Scientist: The binder covers a patch of strands, with neighboring loops and helices, on a bacterial transposase IS200-like domain-containing protein.

The target sequence is: MAQKAYSLSHTKWMCKYHVVFTPKYRRKVIYNQIRSDLGEIFRKLCQYKGIEIIEGHLMPDHVHMLLAIPPKYSVSSVMGYLKGKSSLMVFDKHANMKYKFGNRKFWAEGYYVSTVGLNEATIAKYIREQEKADIAIDRLSVKEYEDPFGRGPGRK

The starting minibinder, 74 residues long, is: ETEVQLVDDADGDDRVTATVTWRYDDASREWVAVFEVGGERYVARGRTEYQMIVEALDVFAVAKRRVKARRRAQ

Predicted complex (target, then binder):
């Protein structure tokens, strides 16, 4: 009973963070097989360290997740671990992608982080609603830019 | 109370971080983020909060590269 109660309350002691990071050059590459592979990779990497993915969405040009991190790990160490390992694993599965990235890492350096209060369900809903708004605006913007060669600049 | 930061990946001797303040600007109808890196002020905008966050990451990547280049030149 004490071990079970401690185990159930263990997630209440974990710090929760909303994080966002992007592929190098903000490339729109996270779709189809790469998206599927990255999802599996992040789940495995987090499970191994006891990090819980409360909510996560993989967009073509960014990743955002709500993470519960054990207190023994800093956010910076977790982000270095997740981004570093996932970059290697993605390139191992997609060798031609490494060349297109100039033999550099898959992710841009840096990440956004905000600390999250106690109501993870409210934050998870917020993340989902913001993603839906971003998708709608991205599709409108893409349509507006689908004519990159209008009349052309001339013969220079 | 939520703390919002842009953080360079752990690099020990070259780490750069920025505390971000952001708000919705009724005049421009955009989300606006403001932060400082290396004593210089930067602004990022987006029609949604996530678009603003992604733009802020792009701006931060350039800003931190400039700071790191200055450190190497010294």

Colleague: Nothing here is measured in a lab: structures and outcomes alike are computed. Each candidate is compared with the parent sequence, the best design so far.

Scientist: Val54, in the binder's helix, rests against target Thr22, Arg26 and His62. Does V54Q strengthen binding?

Colleague: No, predicted binding gets weaker, so valine stays. Glutamine keeps touching Arg26 and hydrogen-bonds to it and to target Asp61, but leaves Thr22 and His62. A compact nonpolar side chain seems to fit better.

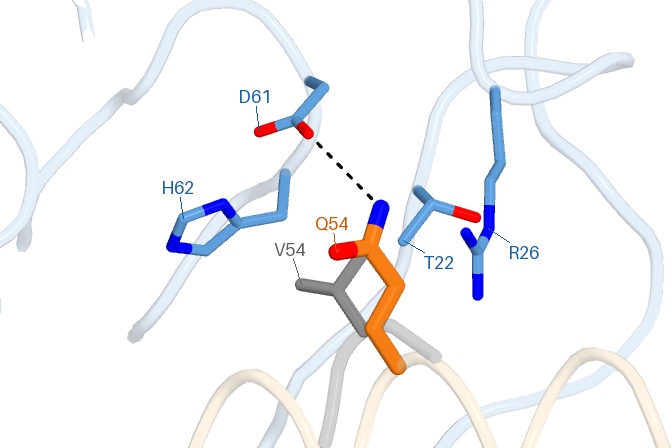
V54Q beside target Thr22, Arg26, Asp61 and His62, with the old side chain gray, the new one orange and target residues blue. Only one of the repeated predictions is pictured each time, with dashes for its possible hydrogen bonds; the description keeps to bonds found in a majority of the models.

Scientist: Binder Ala10 sits in a loop with no lasting target contact. Does A10N hurt or help?

Colleague: Neither, by prediction, and alanine stays. Asparagine finds no steady partner either, which probably explains the tie.

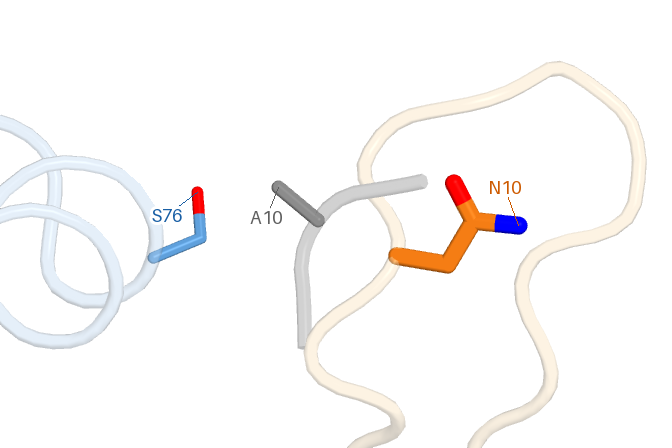
A10N, shown with target Ser76.

Scientist: Val7, in the binder's first strand, touches target Tyr111 and pairs with its backbone. After V7W, how well does this candidate bind?

Colleague: It is expected to bind about as well as before, so valine remains. Tryptophan keeps those contacts and also reaches target Val75, Ser76 and Val113. The backbone pairing may matter more than the extra surface covered.

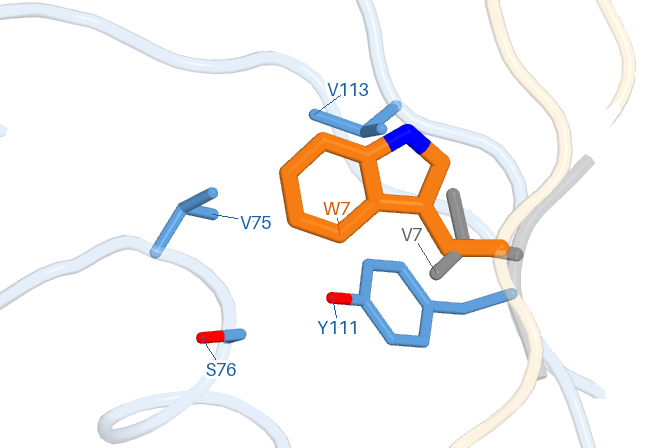
V7W with target Val75, Ser76, Tyr111 and Val113.

Scientist: Leu57, in the binder's helix, nestles against target Val20, Tyr111 and Tyr112. Were the binder to carry L57P, how would it fare?

Colleague: Likely far worse than the parent sequence, which stands. This candidate cannot be placed reliably on the target. Proline lacks the backbone hydrogen a helix needs, so it probably distorts the helix as well as removing leucine's packing.

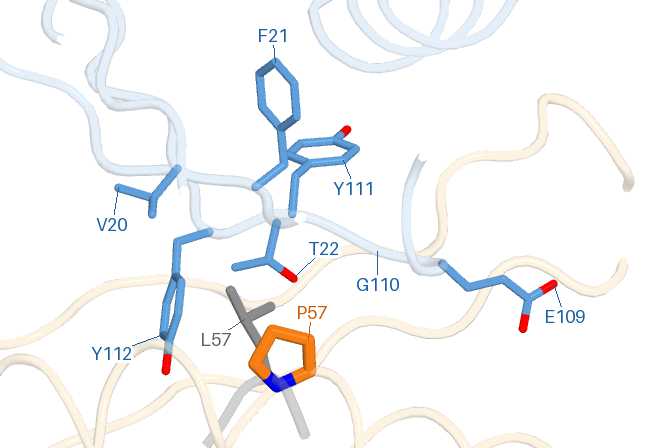
L57P with target residues including Val20, Tyr111 and Tyr112.

Scientist: Trp22, in the binder's second strand, leans on target Tyr112. Does W22L strengthen binding?

Colleague: Yes, predicted binding strengthens, and this becomes the parent sequence. Leucine touches the same tyrosine, so the contacts alone don't explain the gain. A smaller hydrophobic group may settle more easily there.

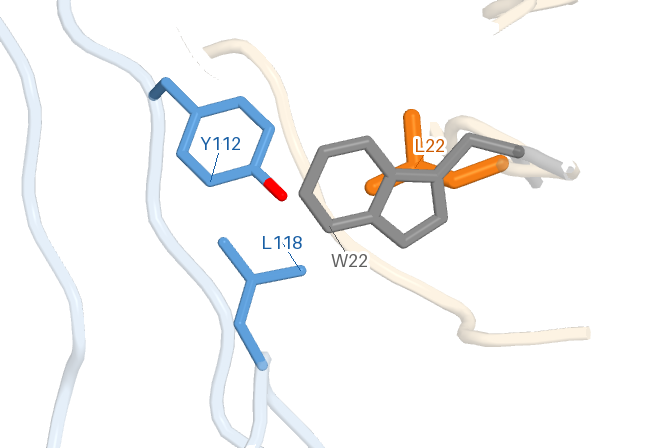
W22L with target Tyr112 and Leu118, the old binder laid onto the new pose.

Scientist: Take binder Leu57 again, against target Val20, Tyr111 and Tyr112. Does L57Y hurt or help?

Colleague: It hurts greatly in the prediction, so leucine stays. No dependable bound arrangement emerges. Tyrosine's rigid ring and polar hydroxyl may be hard to accommodate in a space that suits leucine.

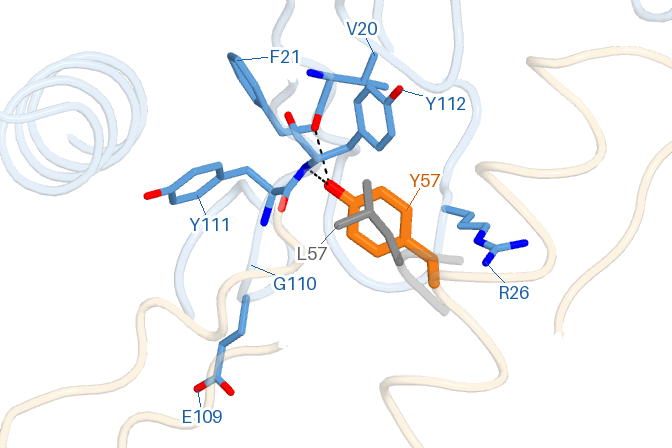
L57Y with target residues including Val20, Arg26, Tyr111 and Tyr112.

Scientist: Leu6, in the binder's first strand, lies against target Tyr112. How well does the binder hold after L6Y?

Colleague: It is predicted to bind far less well, and the mutation is dropped. The new ring still touches Tyr112, but binder Leu22 loses that contact, while binder Tyr50 loses its packing with target Val20 and its hydrogen bond to target His64. The added bulk appears to unsettle the wider interface.

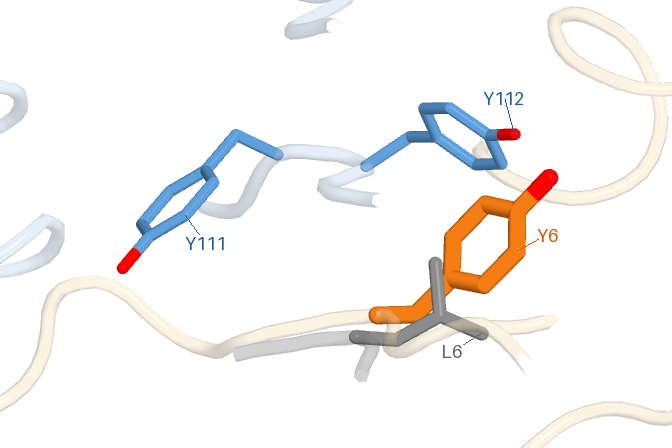
L6Y beside target Tyr111 and Tyr112.

Scientist: Binder loop residue Asp9 forms a salt bridge with target Lys83, touches Glu109 and hydrogen-bonds to the backbone of Gly110. How would a candidate carrying D9K fare?

Colleague: Likely worse than the parent sequence, so aspartate stays. Lysine makes a salt bridge with Glu109 but gives up the links to Lys83 and Gly110. That seems a poor trade, and Lys83 may also repel the positive charge.

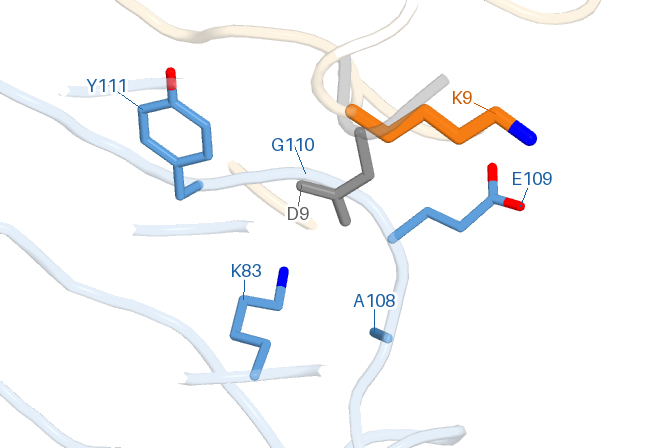
D9K with target residues including Lys83, Glu109 and Gly110.

Scientist: Asp11, in the same binder loop, has no regular partner on the target. Does D11P strengthen binding?

Colleague: Yes, modelled binding is stronger, and D11P joins W22L in the parent sequence. Proline only grazes target Glu109. Binder Ala10 now meets Glu109 and binder Glu3 gains backbone hydrogen bonds with target Thr115, though binder Asp9 and Leu22 lose their packing against target Glu109 and Tyr112, respectively. Proline may stiffen the loop in a useful shape, and removing a negative charge near Glu109 could also help.

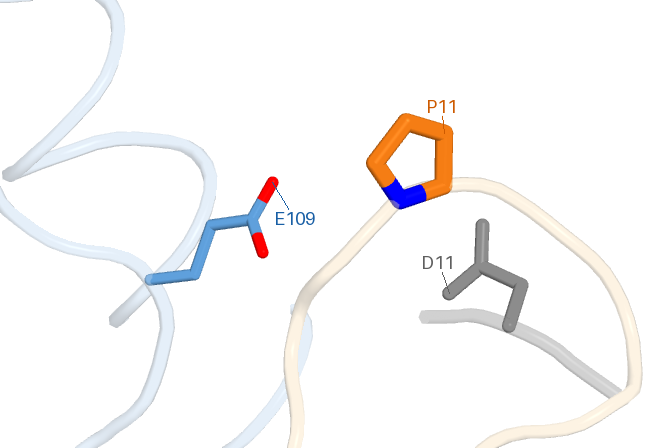
D11P near target Glu109, with the old binder superimposed on the new pose.

Scientist: Val4, in the binder's first strand, contacts target Tyr112 and Ser114. After V4G, how well does it bind?

Colleague: Better than before, by prediction, so V4G is carried forward too. Glycine just brushes target Tyr112, Val113 and Ser114, and binder Glu3 loses its bonds to target Thr115. However, the binder's own Val20 and Leu22 now reach Tyr112. Removing the side chain may let the second strand close in on that ring.

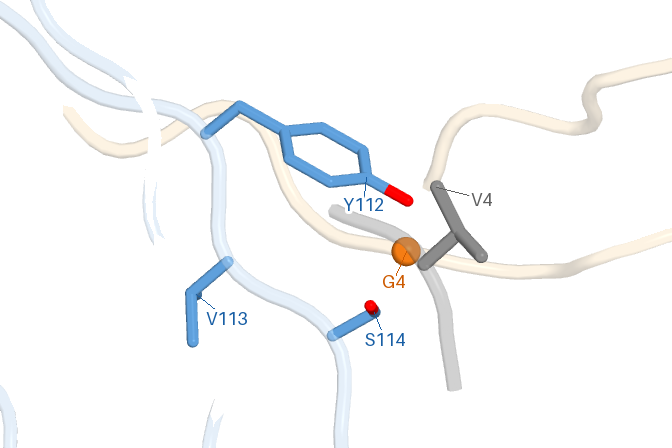
V4G beside target Tyr112, Val113 and Ser114.

Scientist: Next along that strand, binder Gln5 pairs backbone to backbone with target Val113. Were the binder to carry Q5V, how would it compare?

Colleague: Likely on par with the parent sequence, which is kept. Valine preserves the pairing, presumably because it needs no side-chain atoms.

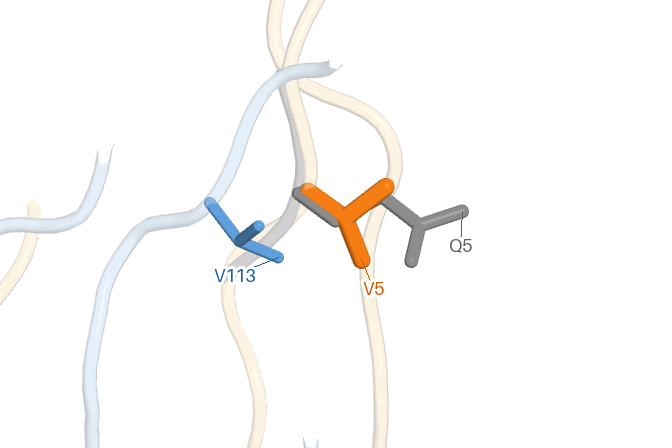
Q5V beside target Val113.

Scientist: Leu57 in the binder's helix now touches target Val20 and Tyr111. Does L57F strengthen binding?

Colleague: No, predicted binding gets far weaker, and leucine remains. Phenylalanine keeps both neighbors and adds target Phe21, Thr22 and Tyr112, while binder Arg47 reaches target Ile137. Those contacts don't explain the loss. Taken with proline and tyrosine, it suggests that this site needs leucine's size and shape on an intact helix.

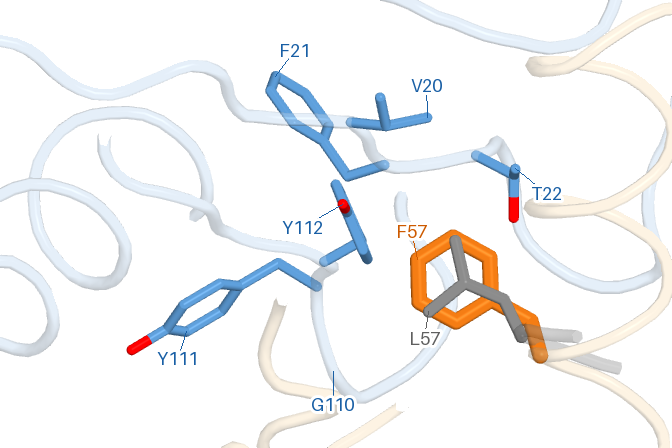
L57F with target residues including Val20, Phe21, Thr22, Tyr111 and Tyr112.

Scientist: Glu49, early in the binder's helix, lies against target Tyr126 and hydrogen-bonds to it. Does E49V hurt or help?

Colleague: Neither, as modelled, so glutamate stays. The valine residue instead touches target Gln130 and makes a backbone hydrogen bond with it. One attachment may offset the other.

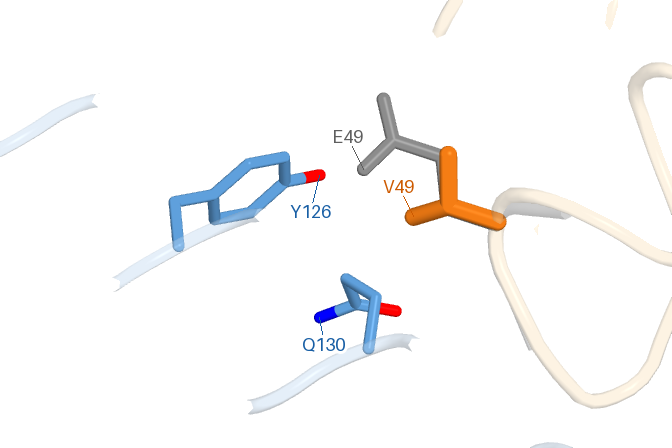
E49V with target Tyr126 and Gln130.

Scientist: Its neighbor in the binder, Tyr50, hydrogen-bonds to target His18 and sits among His18, Val20 and His64. After Y50N, how well does this candidate bind?

Colleague: About as well as before is the prediction, and tyrosine is retained. Asparagine touches His64 and hydrogen-bonds to it and to target Asp134, perhaps making up for the missing ring.

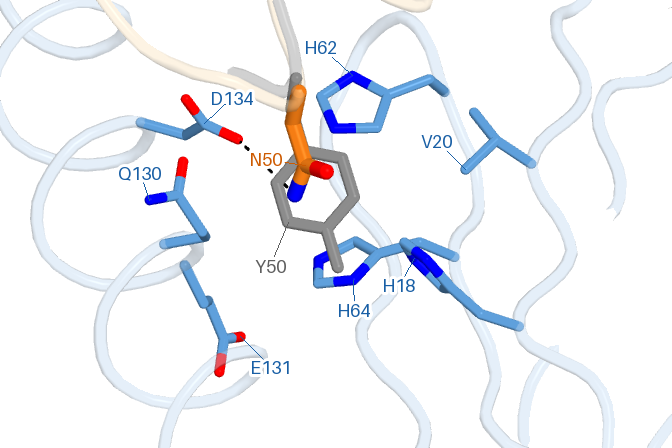
Y50N with target residues including His18, Val20, His64 and Asp134.

Scientist: Return to binder Gln5 and its backbone bond with target Val113. How would the binder fare with Q5L?

Colleague: Likely level with the parent sequence, so glutamine stays. Leucine keeps the bond and adds packing against Val113. As with valine, the backbone seems to be what counts.

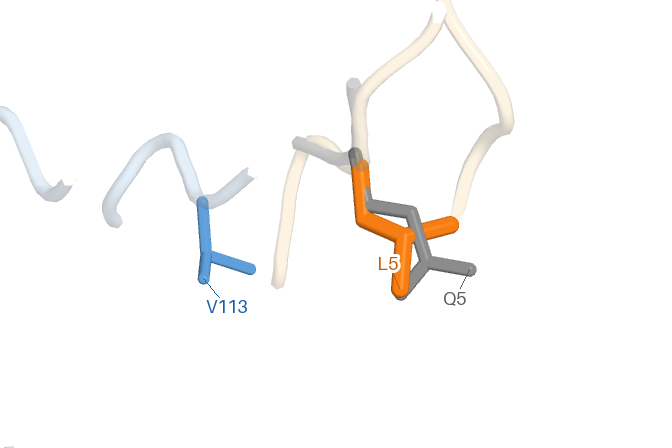
Q5L beside target Val113.

Scientist: Glu3, in the binder's first strand, only skims target Tyr112 and Ser114. Does E3Q strengthen binding?

Colleague: No, predicted binding stays about the same, and the mutation isn't kept. Glutamine scarcely reaches Ser114. Binder Arg47, Glu49 and Tyr50 gain contacts with target Ile137, Gln130 and Ile127, respectively, without evident benefit. The charge at this peripheral position probably matters little.

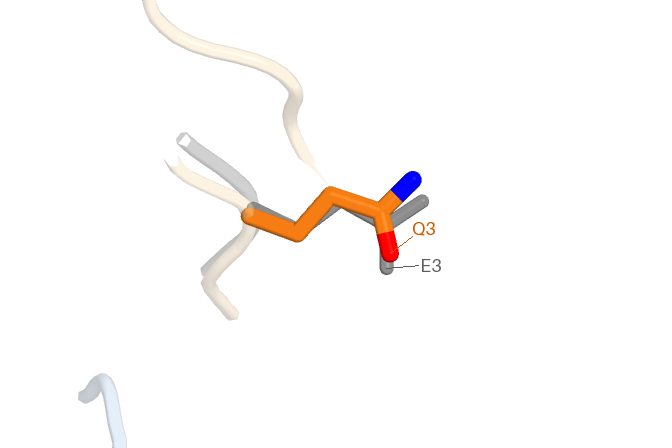
E3Q, with no target residue near enough to be drawn.

Scientist: Which design comes out best overall?

Colleague: The one carrying V4G+D11P+W22L. It is predicted to bind far better than the start, and its interface is modelled with confidence.

Its sequence is: ETEGQLVDDAPGDDRVTATVTLRYDDASREWVAVFEVGGERYVARGRTEYQMIVEALDVFAVAKRRVKARRRAQ

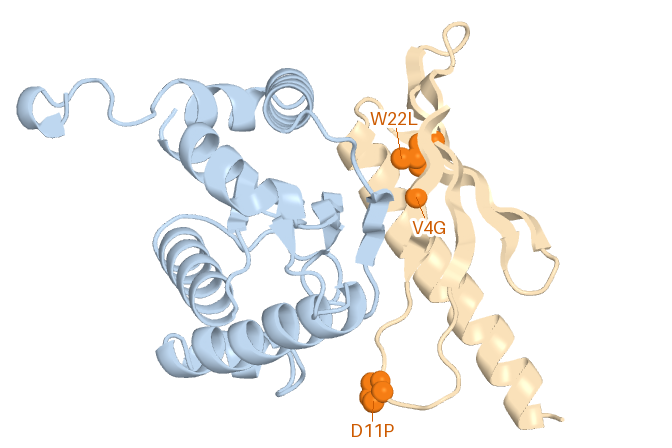
The final complex, with the target pale blue, the binder pale orange and the side chains that differ from the start as orange spheres.

Scientist: So what does this target want from a binder?

Colleague: The predictions favor a strand and a helix working together. Binder positions 5 and 7 pair with the backbones of target Val113 and Tyr111, and tolerate the side chains tried. Nonpolar binder residues Leu6, Val20, Leu22 and Ile53 surround target Tyr112, with glycine at position 4 apparently leaving room. On the helix, Leu57 covers target Val20 and Tyr111, and compact Val54 fits against target Thr22, Arg26 and His62.

Around that core, the favored design matches charges: binder Asp9 with target Lys83, binder Glu55 and Asp58 with target Arg26, and binder Lys64 with target Glu109, though only the first pair is probed by a mutation. Proline suits the binder's loop at position 11, while positions 3, 10, 49 and 50 show some latitude.

The predictions argue against tyrosine at 6, aromatic rings or proline at 57, glutamine at 54 and lysine at 9, and they prefer leucine to tryptophan at 22. In the core, a side chain that fits appears to count for more than one that touches more of the target.